The target is UPF0235 protein EUU25_02795, from Sphingorhabdus.

Target sequence: MSAAPSTQDIIALLNVEEEIRLRVVPGAKVERLAIENASLKIWIRTAPEDGKANKAVISLLAKTLKLPKGAVTIISGHTSRDKRVRITLI

Starting minibinder sequence: SRDREELRRRYRALSDEGEQAELTAEYMRRAKAEGNPENFSYFYIVIYLLYRRTKDPAVKRRIEELLAAI

Backbone model:
Amino acid sequence: MSAAPSTQDIIALLNVEEEIRLRVVPGAKVERLAIENASLKIWIRTAPEDGKANKAVISLLAKTLKLPKGAVTIISGHTSRDKRVRITLI
Amino acid sequence: SRDREELRRRYRALSDEGEQAELTAEYMRRAKAEGNPENFSYFYIVIYLLYRRTKDPAVKRRIEELLAAI
Repeated sequence: MSAAPSTQDIIALLNVEEEIRLRVVPGAKVERLAIENASLKIWIRTAPEDGKANKAVISLLAKTLKLPKGAVTIISGHTSRDKRVRITLI
Repeated sequence: SRDREELRRRYRALSDEGEQAELTAEYMRRAKAEGNPENFSYFYIVIYLLYRRTKDPAVKRRIEELLAAI
């Protein structure tokens, strides 16, 4: 059990291509993020493979990092619980 | 935000990573002085991404110094 991750903890997961791998846990009562085994885990309320799941992932990650949603892009795993996202600021 | 747009424009106009780091730190200090944590977080992520991307050890060291001072 860990405290909510800081911005520094999350961005430390970025690879050289400015991408983070994450695992989605759908159907949760409360949306949250955690880092487990050096991997980002995101709980969302929506069902898996629902078109709304990707929107929830982007919204929650952007809100947590205090970034506009446009800075966060899902680049793979659109229909999978295992997703990669890219952070683009410049 | 006006400061974020301004940083992007000025950052893109520079080719030197050291100068890009100094510029970004300038905006971080401004965000801190203004009590703007959203802007501070944004600029922190910009300089951190540069830190991870750069192959120049001098730039890496300078970024570490800049972050320690802020």

All structures and changes in binding described here are computational predictions, not experimental measurements.

## Candidate 1

What happens when the binder's glutamate 38 is changed to alanine?

Result: The modelled interaction stays about the same, and the starting design is kept. Glu38, on helix 3, lies against target Lys66, which alanine only grazes. Despite their opposite charges, the glutamate and lysine seem to gain little from each other.

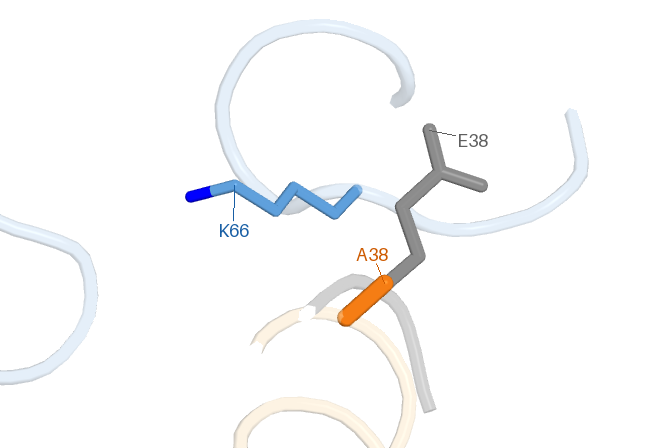
Glutamate 38 to alanine beside target Lys66, with the old side chain in gray, the new one in orange and the target residue in blue. The close-ups each come from a single predicted structure, whose polar contacts are dashed; the description keeps to bonds found in a majority of the models.

## Candidate 2

What if glutamate 38 to alanine is combined with leucine 49 to isoleucine?

Result: This candidate is more likely to bind, by the model, and becomes the best design so far. Ala38 rests against target Lys66, while Ile49, further along helix 3, meets target Leu14 and Glu18 just as leucine did. Since Ala38 alone made little difference, isoleucine is the probable source of the gain. Branching closer to the backbone may give it a better fit.

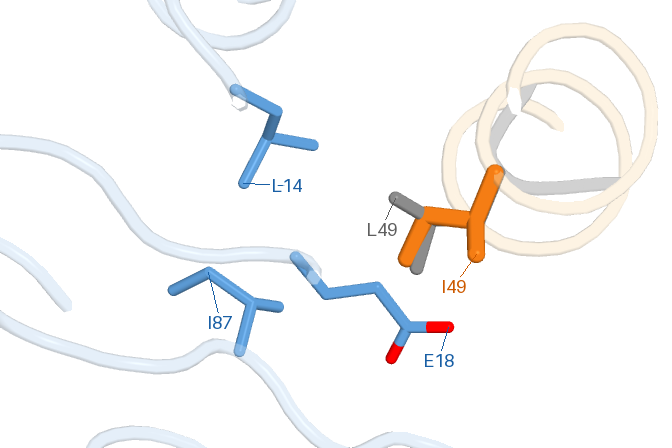
Leucine 49 to isoleucine, with target Leu14, Glu18 and Ile87.

## Candidate 3

How does the binder respond to alanine 38 to glutamate together with valine 46 to alanine?

Result: Predicted binding is essentially unchanged, and neither substitution is kept. Position 38 still touches target Lys66. Ala46, on helix 3, retains valine's contact with target Leu89 but no longer reaches Ile90. New contacts, from binder Ser41 to target Lys66 and binder Tyr42 to target Pro68, may offset that loss.

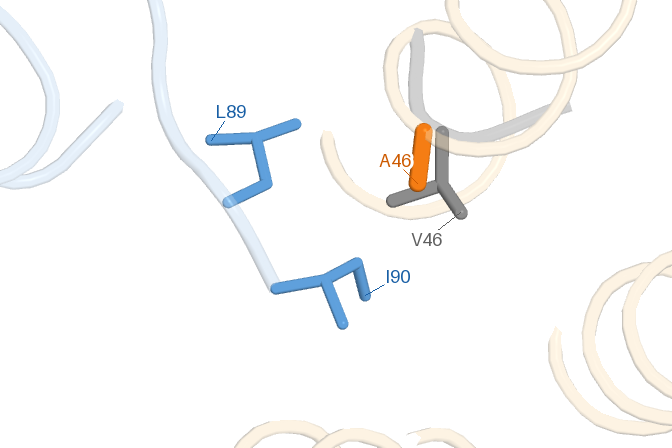
Valine 46 to alanine, with target Leu89 and Ile90.

## Candidate 4

What does tyrosine 48 to valine do?

Result: The modelled interaction gets much weaker, so tyrosine stays. From helix 3, its ring covers target Ile11 and Ala12. The model cannot place this candidate reliably, but a much shorter side chain would plausibly leave that nonpolar patch partly uncovered.

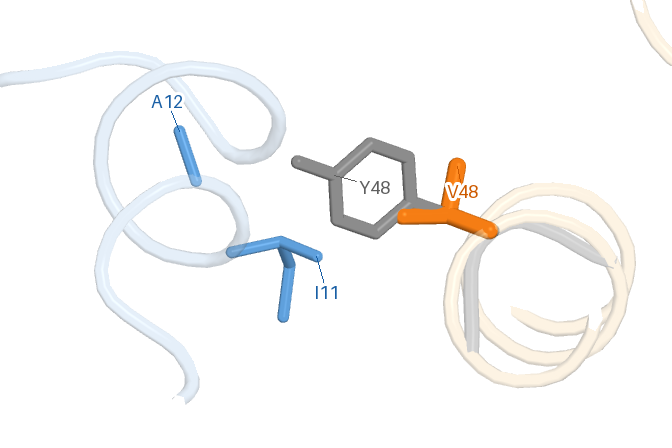
Tyrosine 48 to valine, overlaid on the earlier design's pose, with target Ile11 and Ala12.

## Candidate 5

What comes of serine 41 to tryptophan and tyrosine 42 to valine, neighbours on helix 3?

Result: By the model, the candidate is far less likely to bind, and it is dropped. Ser41 normally hydrogen bonds to the backbone of target Leu65. Tyr42 lies against target Leu67 and Leu89 and hydrogen bonds to the latter's backbone. No dependable complex emerges for the candidate. Tryptophan may be too bulky, and valine has neither ring nor hydroxyl, but their effects cannot be separated.

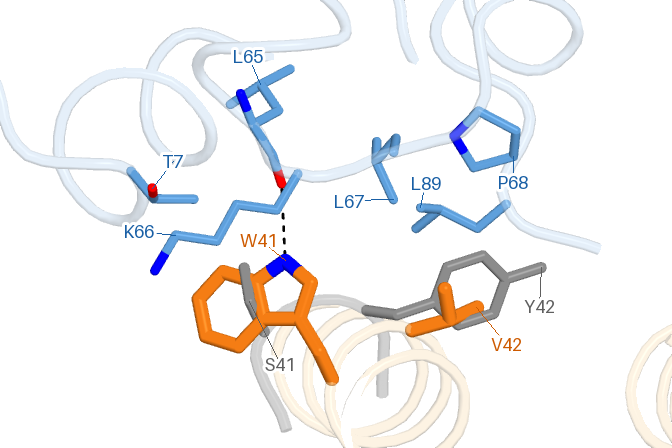
Serine 41 to tryptophan and tyrosine 42 to valine, near target Leu65, Lys66, Leu67 and Leu89.

## Candidate 6

How does arginine 12 to valine fare alongside tyrosine 48 to serine?

Result: The pair greatly weakens the modelled interaction and is discarded. Arg12, on helix 1, ordinarily touches target Ile90, and Tyr48 covers target Ile11 and Ala12. Where the replacements would sit is uncertain. Losing the ring could be explanation enough, as in candidate 4, though Val12 may contribute.

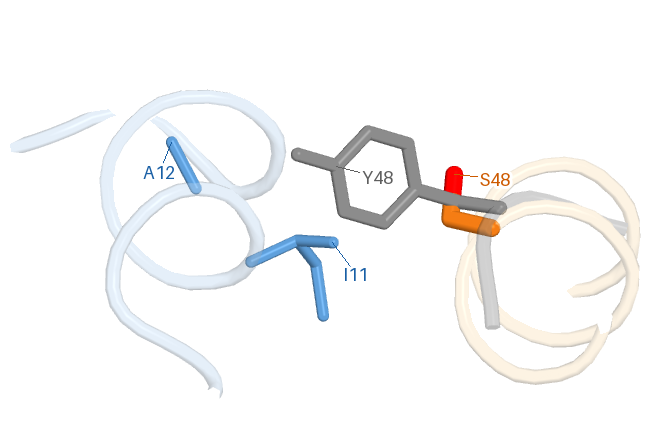
Tyrosine 48 to serine, with target Ile11 and Ala12.

## Candidate 7

What follows from isoleucine 45 to methionine plus isoleucine 49 to glutamine?

Result: Binding becomes much less likely in the model, so both isoleucines stay. Ile45 nestles among target Thr7, Ile11, Leu67 and Leu89, whereas methionine touches only Ile11. Gln49 trades packing against target Leu14 and Glu18 for a hydrogen bond to the backbone of Asn15.

The binder also shifts. Its Arg4 bonds to the backbone of target Leu65 in place of Ser41, its Leu7 takes over from Arg12 at target Ile90, and its Tyr44 leaves target Gln8. The new contacts apparently cannot make up for the disrupted nonpolar centre.

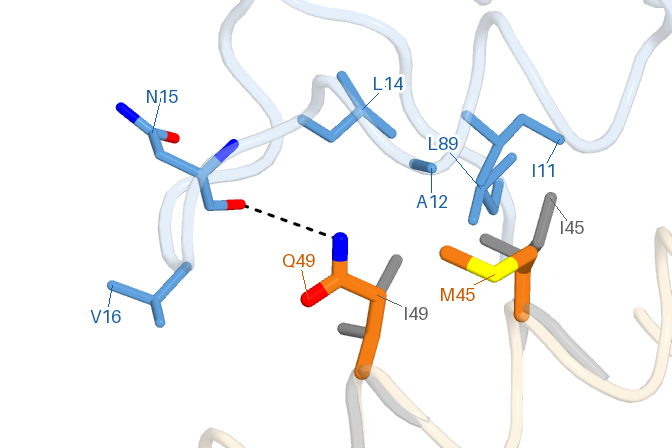
Isoleucine 45 to methionine and isoleucine 49 to glutamine near target Ile11, Leu14, Asn15 and Leu89, with the old binder overlaid on the new pose.

## Candidate 8

What about isoleucine 49 to tyrosine?

Result: The modelled interaction is far weaker, and Ile49 remains. Isoleucine fits against target Leu14 and Glu18, while the tyrosine candidate has no reliable placement. The site may lack room for an aromatic ring.

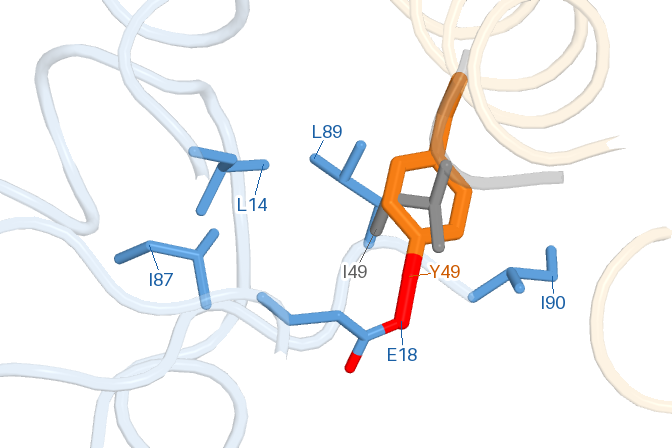
Isoleucine 49 to tyrosine, with target Leu14, Glu18, Ile87, Leu89 and Ile90.

## Candidate 9

On helix 1, what is the effect of arginine 8 to tyrosine?

Result: The model makes this candidate less likely to bind, and it is set aside. Either side chain touches target Ile90, but with tyrosine present, binder Arg12 loses its own contact there. The ring may crowd out its neighbour on the next turn of the helix.

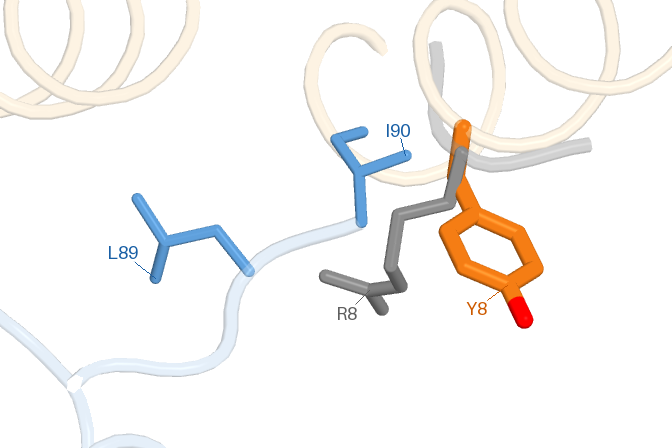
Arginine 8 to tyrosine, with target Leu89 and Ile90.

## Candidate 10

How does arginine 52 to leucine, late in helix 3, affect the design?

Result: The modelled interaction gets stronger, and Leu52 joins the best design so far. Arginine hydrogen bonds to the backbone of target Leu14, whereas leucine packs against that residue. Binder Ser41 also gains a hydrogen bond to target Thr7. Burying nonpolar surface here may be worth more than a polar bond that competes with water.

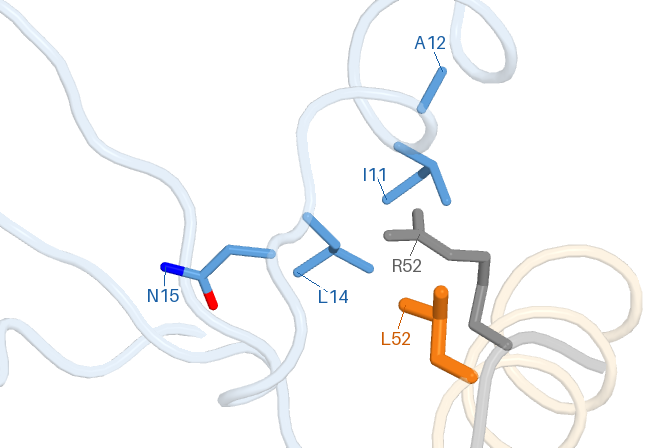
Arginine 52 to leucine, with target Ile11, Ala12, Leu14 and Asn15.

## Candidate 11

What happens with methionine 28 to leucine and lysine in place of arginine 53?

Result: The candidate is more likely to bind, by the model, and both substitutions carry forward. Lys53, on helix 3, preserves arginine's salt bridge to target Glu18 and also packs against it. Position 28, on helix 2, has no lasting target contact before or after. Elsewhere, binder Ile49 picks up contact with target Leu14, and binder Ser41 meets target Lys66 while losing its bond to Thr7. A closer fit around Glu18 is plausible, but an indirect effect of Leu28 cannot be excluded.

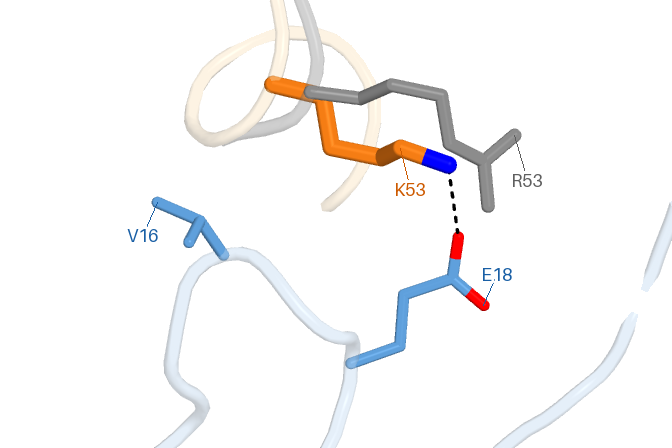
Arginine 53 to lysine, with target Val16 and Glu18.

## Candidate 12

What do isoleucine 45 to threonine and tyrosine 48 to isoleucine do together?

Result: They weaken the modelled interaction and are not adopted. The smaller, more polar Thr45 keeps target Leu89 but loses Thr7, Ile11 and Leu67. Ile48 reaches target Ile11 but not Ala12, and binder Ser41 slips off target Lys66. Reduced nonpolar coverage at either substituted position could be responsible.

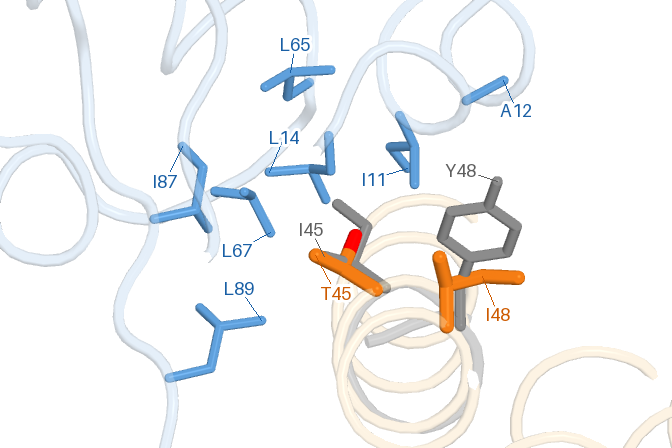
Isoleucine 45 to threonine and tyrosine 48 to isoleucine, near target Ile11, Ala12, Leu67 and Leu89.

## Candidate 13

How does the design fare with isoleucine 70 to valine?

Result: It is about as likely to bind as before, by the model, and Ile70 stays. This residue ends the binder in a loop, where neither side chain makes sustained contact with the target.

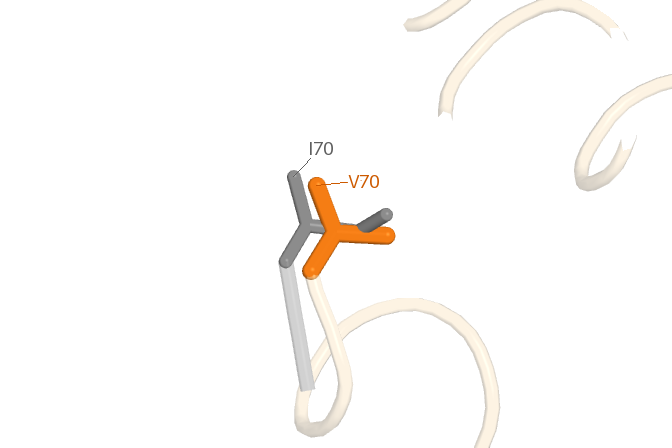
Isoleucine 70 to valine, with no target residue near enough to show.

## Candidate 14

What if tyrosine 48 to valine is paired with leucine 52 to lysine?

Result: The modelled interaction weakens sharply, and the pair is rejected. Val48 holds target Ile11 but gives up Ala12. Lys52 still touches target Leu14 and adds both packing and a backbone hydrogen bond at Ala12, while binder Arg8 reaches target Leu89. These additions do not seem to replace the tyrosine ring, whose loss alone is already costly.

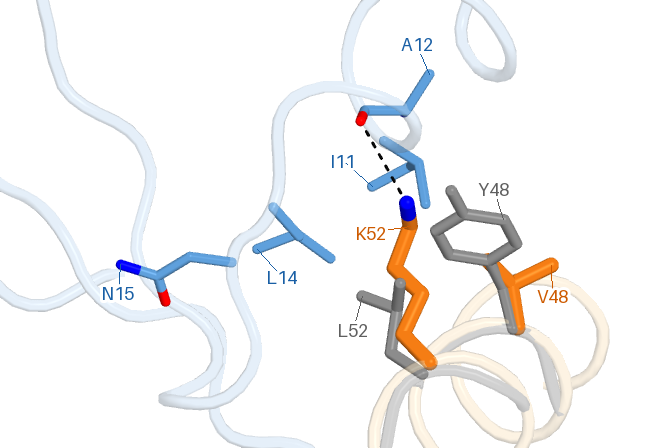
Tyrosine 48 to valine and leucine 52 to lysine, with target Ile11, Ala12, Leu14 and Asn15.

## Candidate 15

What does changing leucine 52 to arginine do now that Leu28 and Lys53 are present?

Result: Binding is less likely in the model, so leucine stays. Arginine hydrogen bonds to the backbones of target Ala12 and Leu14 but gives up leucine's packing against Leu14. As in candidate 10, nonpolar contact appears to be the more valuable here.

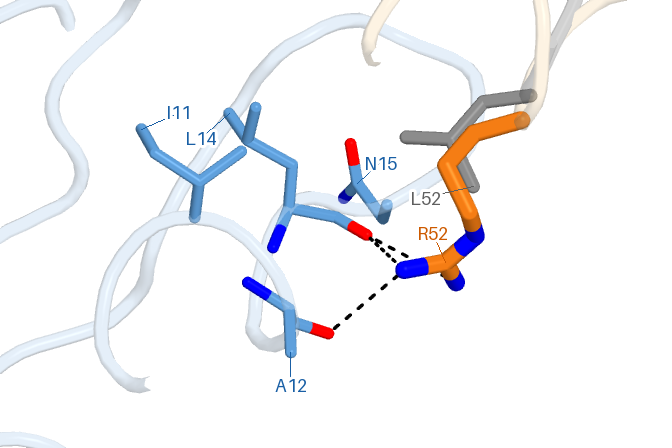
Leucine 52 to arginine, with target Ile11, Ala12, Leu14 and Asn15.

## Candidate 16

How do serine 41 to asparagine and valine 46 to glutamate play out?

Result: The model finds this candidate far less likely to bind, and it is dropped. Ser41 ordinarily bonds to the backbone of target Leu65 and touches Lys66, while Val46 sits against target Leu89 and Ile90. The new contacts cannot be predicted with confidence. Burying a charge against nonpolar residues is probably costly, and asparagine may be too long to reproduce serine's bond.

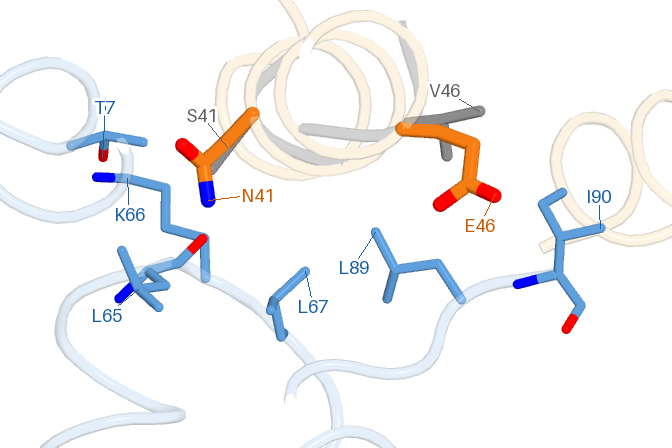
Serine 41 to asparagine and valine 46 to glutamate, overlaid on the earlier design's pose, near target Leu65, Lys66, Leu89 and Ile90.

## Candidate 17

What is the effect of tyrosine 44 to isoleucine with tyrosine 48 to phenylalanine?

Result: The modelled interaction becomes much weaker, and both tyrosines are retained. On successive turns of helix 3, Tyr44 covers target Gln8 and Ile11, and Tyr48 covers target Ile11 and Ala12. The candidate finds no convincing position on the target. Keeping a ring at 48 is not sufficient, so the ring at 44, the tyrosine hydroxyls, or both may matter.

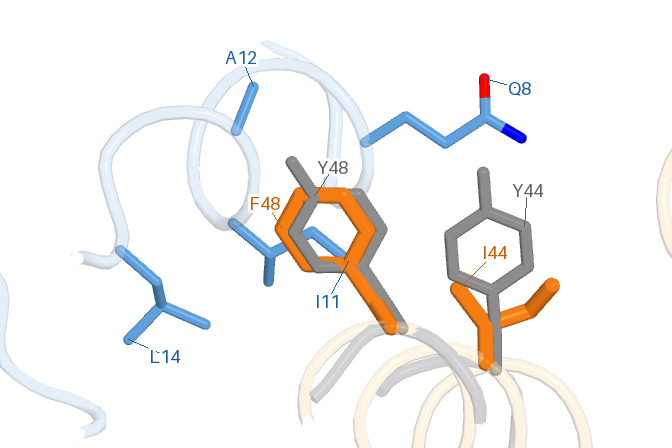
Tyrosine 44 to isoleucine and tyrosine 48 to phenylalanine, overlaid on the earlier design's pose, with target Gln8, Ile11, Ala12 and Leu14.

## Candidate 18

What happens when leucine 7 to phenylalanine accompanies leucine 52 to arginine?

Result: This candidate is less likely to bind, by the model, and is not kept. On helix 1, Phe7 reaches target Ile90, where leucine has no persistent contact. Arg52 again swaps packing for hydrogen bonds to the backbones of target Ala12 and Leu14. Given candidate 15, arginine probably explains the decline, and phenylalanine does not rescue it.

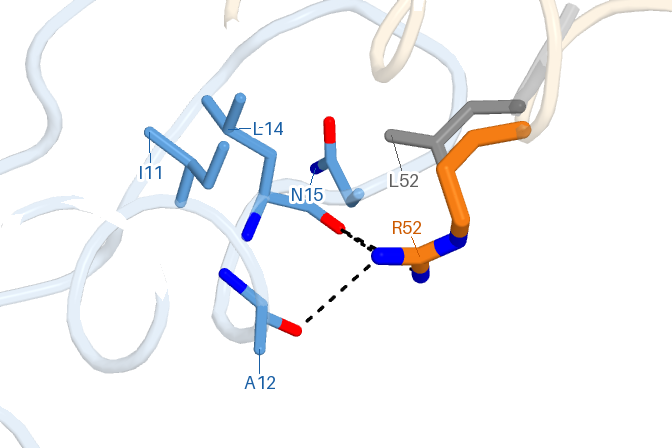
Leucine 52 to arginine, beside target Ile11, Ala12, Leu14 and Asn15.

## What does this target want from a binder?

The best design overall is candidate 11: SRDREELRRRYRALSDEGEQAELTAEYLRRAKAEGNPANFSYFYIVIYILYLKTKDPAVKRRIEELLAAI

It carries methionine 28 to leucine, glutamate 38 to alanine, leucine 49 to isoleucine, arginine 52 to leucine and arginine 53 to lysine. By the model, it is far more likely to bind than the starting design, and its interface is predicted with confidence.

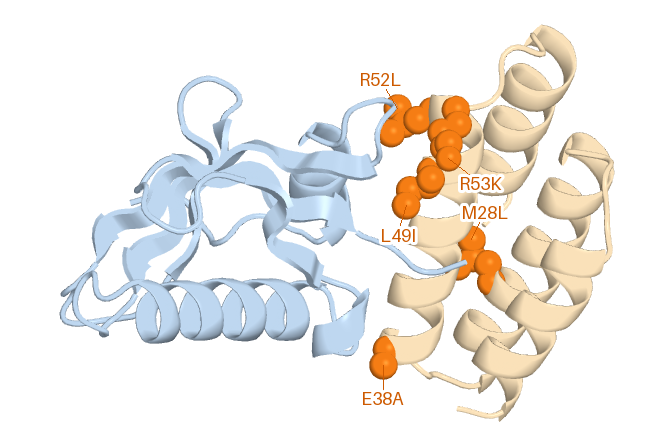
The final complex, with the target in pale blue, the binder in pale orange and the side chains that differ from the start as orange spheres.

The predictions favor a largely nonpolar face on binder helix 3. At its centre, Ile45 spans target Thr7, Ile11, Leu67 and Leu89, surrounded by binder Tyr42, Tyr44 and Tyr48. The evidence is firmest for Tyr48, since the others are changed only in pairs. Further along, the model prefers isoleucine at 49 and leucine at 52 against target Leu14, and accepts valine or alanine at 46 beside target Leu89.

The favored design also keeps polar anchors: the small Ser41 and the aromatic Tyr42 hydrogen bond to the target's backbone, and the positive Lys53 pairs with target Glu18. From helix 1, Tyr11 and Arg12 cover target Ile90. Binder positions 38 and 70 tolerate the substitutions tried.

The predictions argue against shrinking binder Tyr48, placing tyrosine at 8 or 49, or returning arginine to 52. Paired substitutions also caution against enlarging Ser41 or putting polar side chains at 45, 46 or 49. On this surface, the model favors well-fitted nonpolar packing over hydrogen bonds gained at its expense.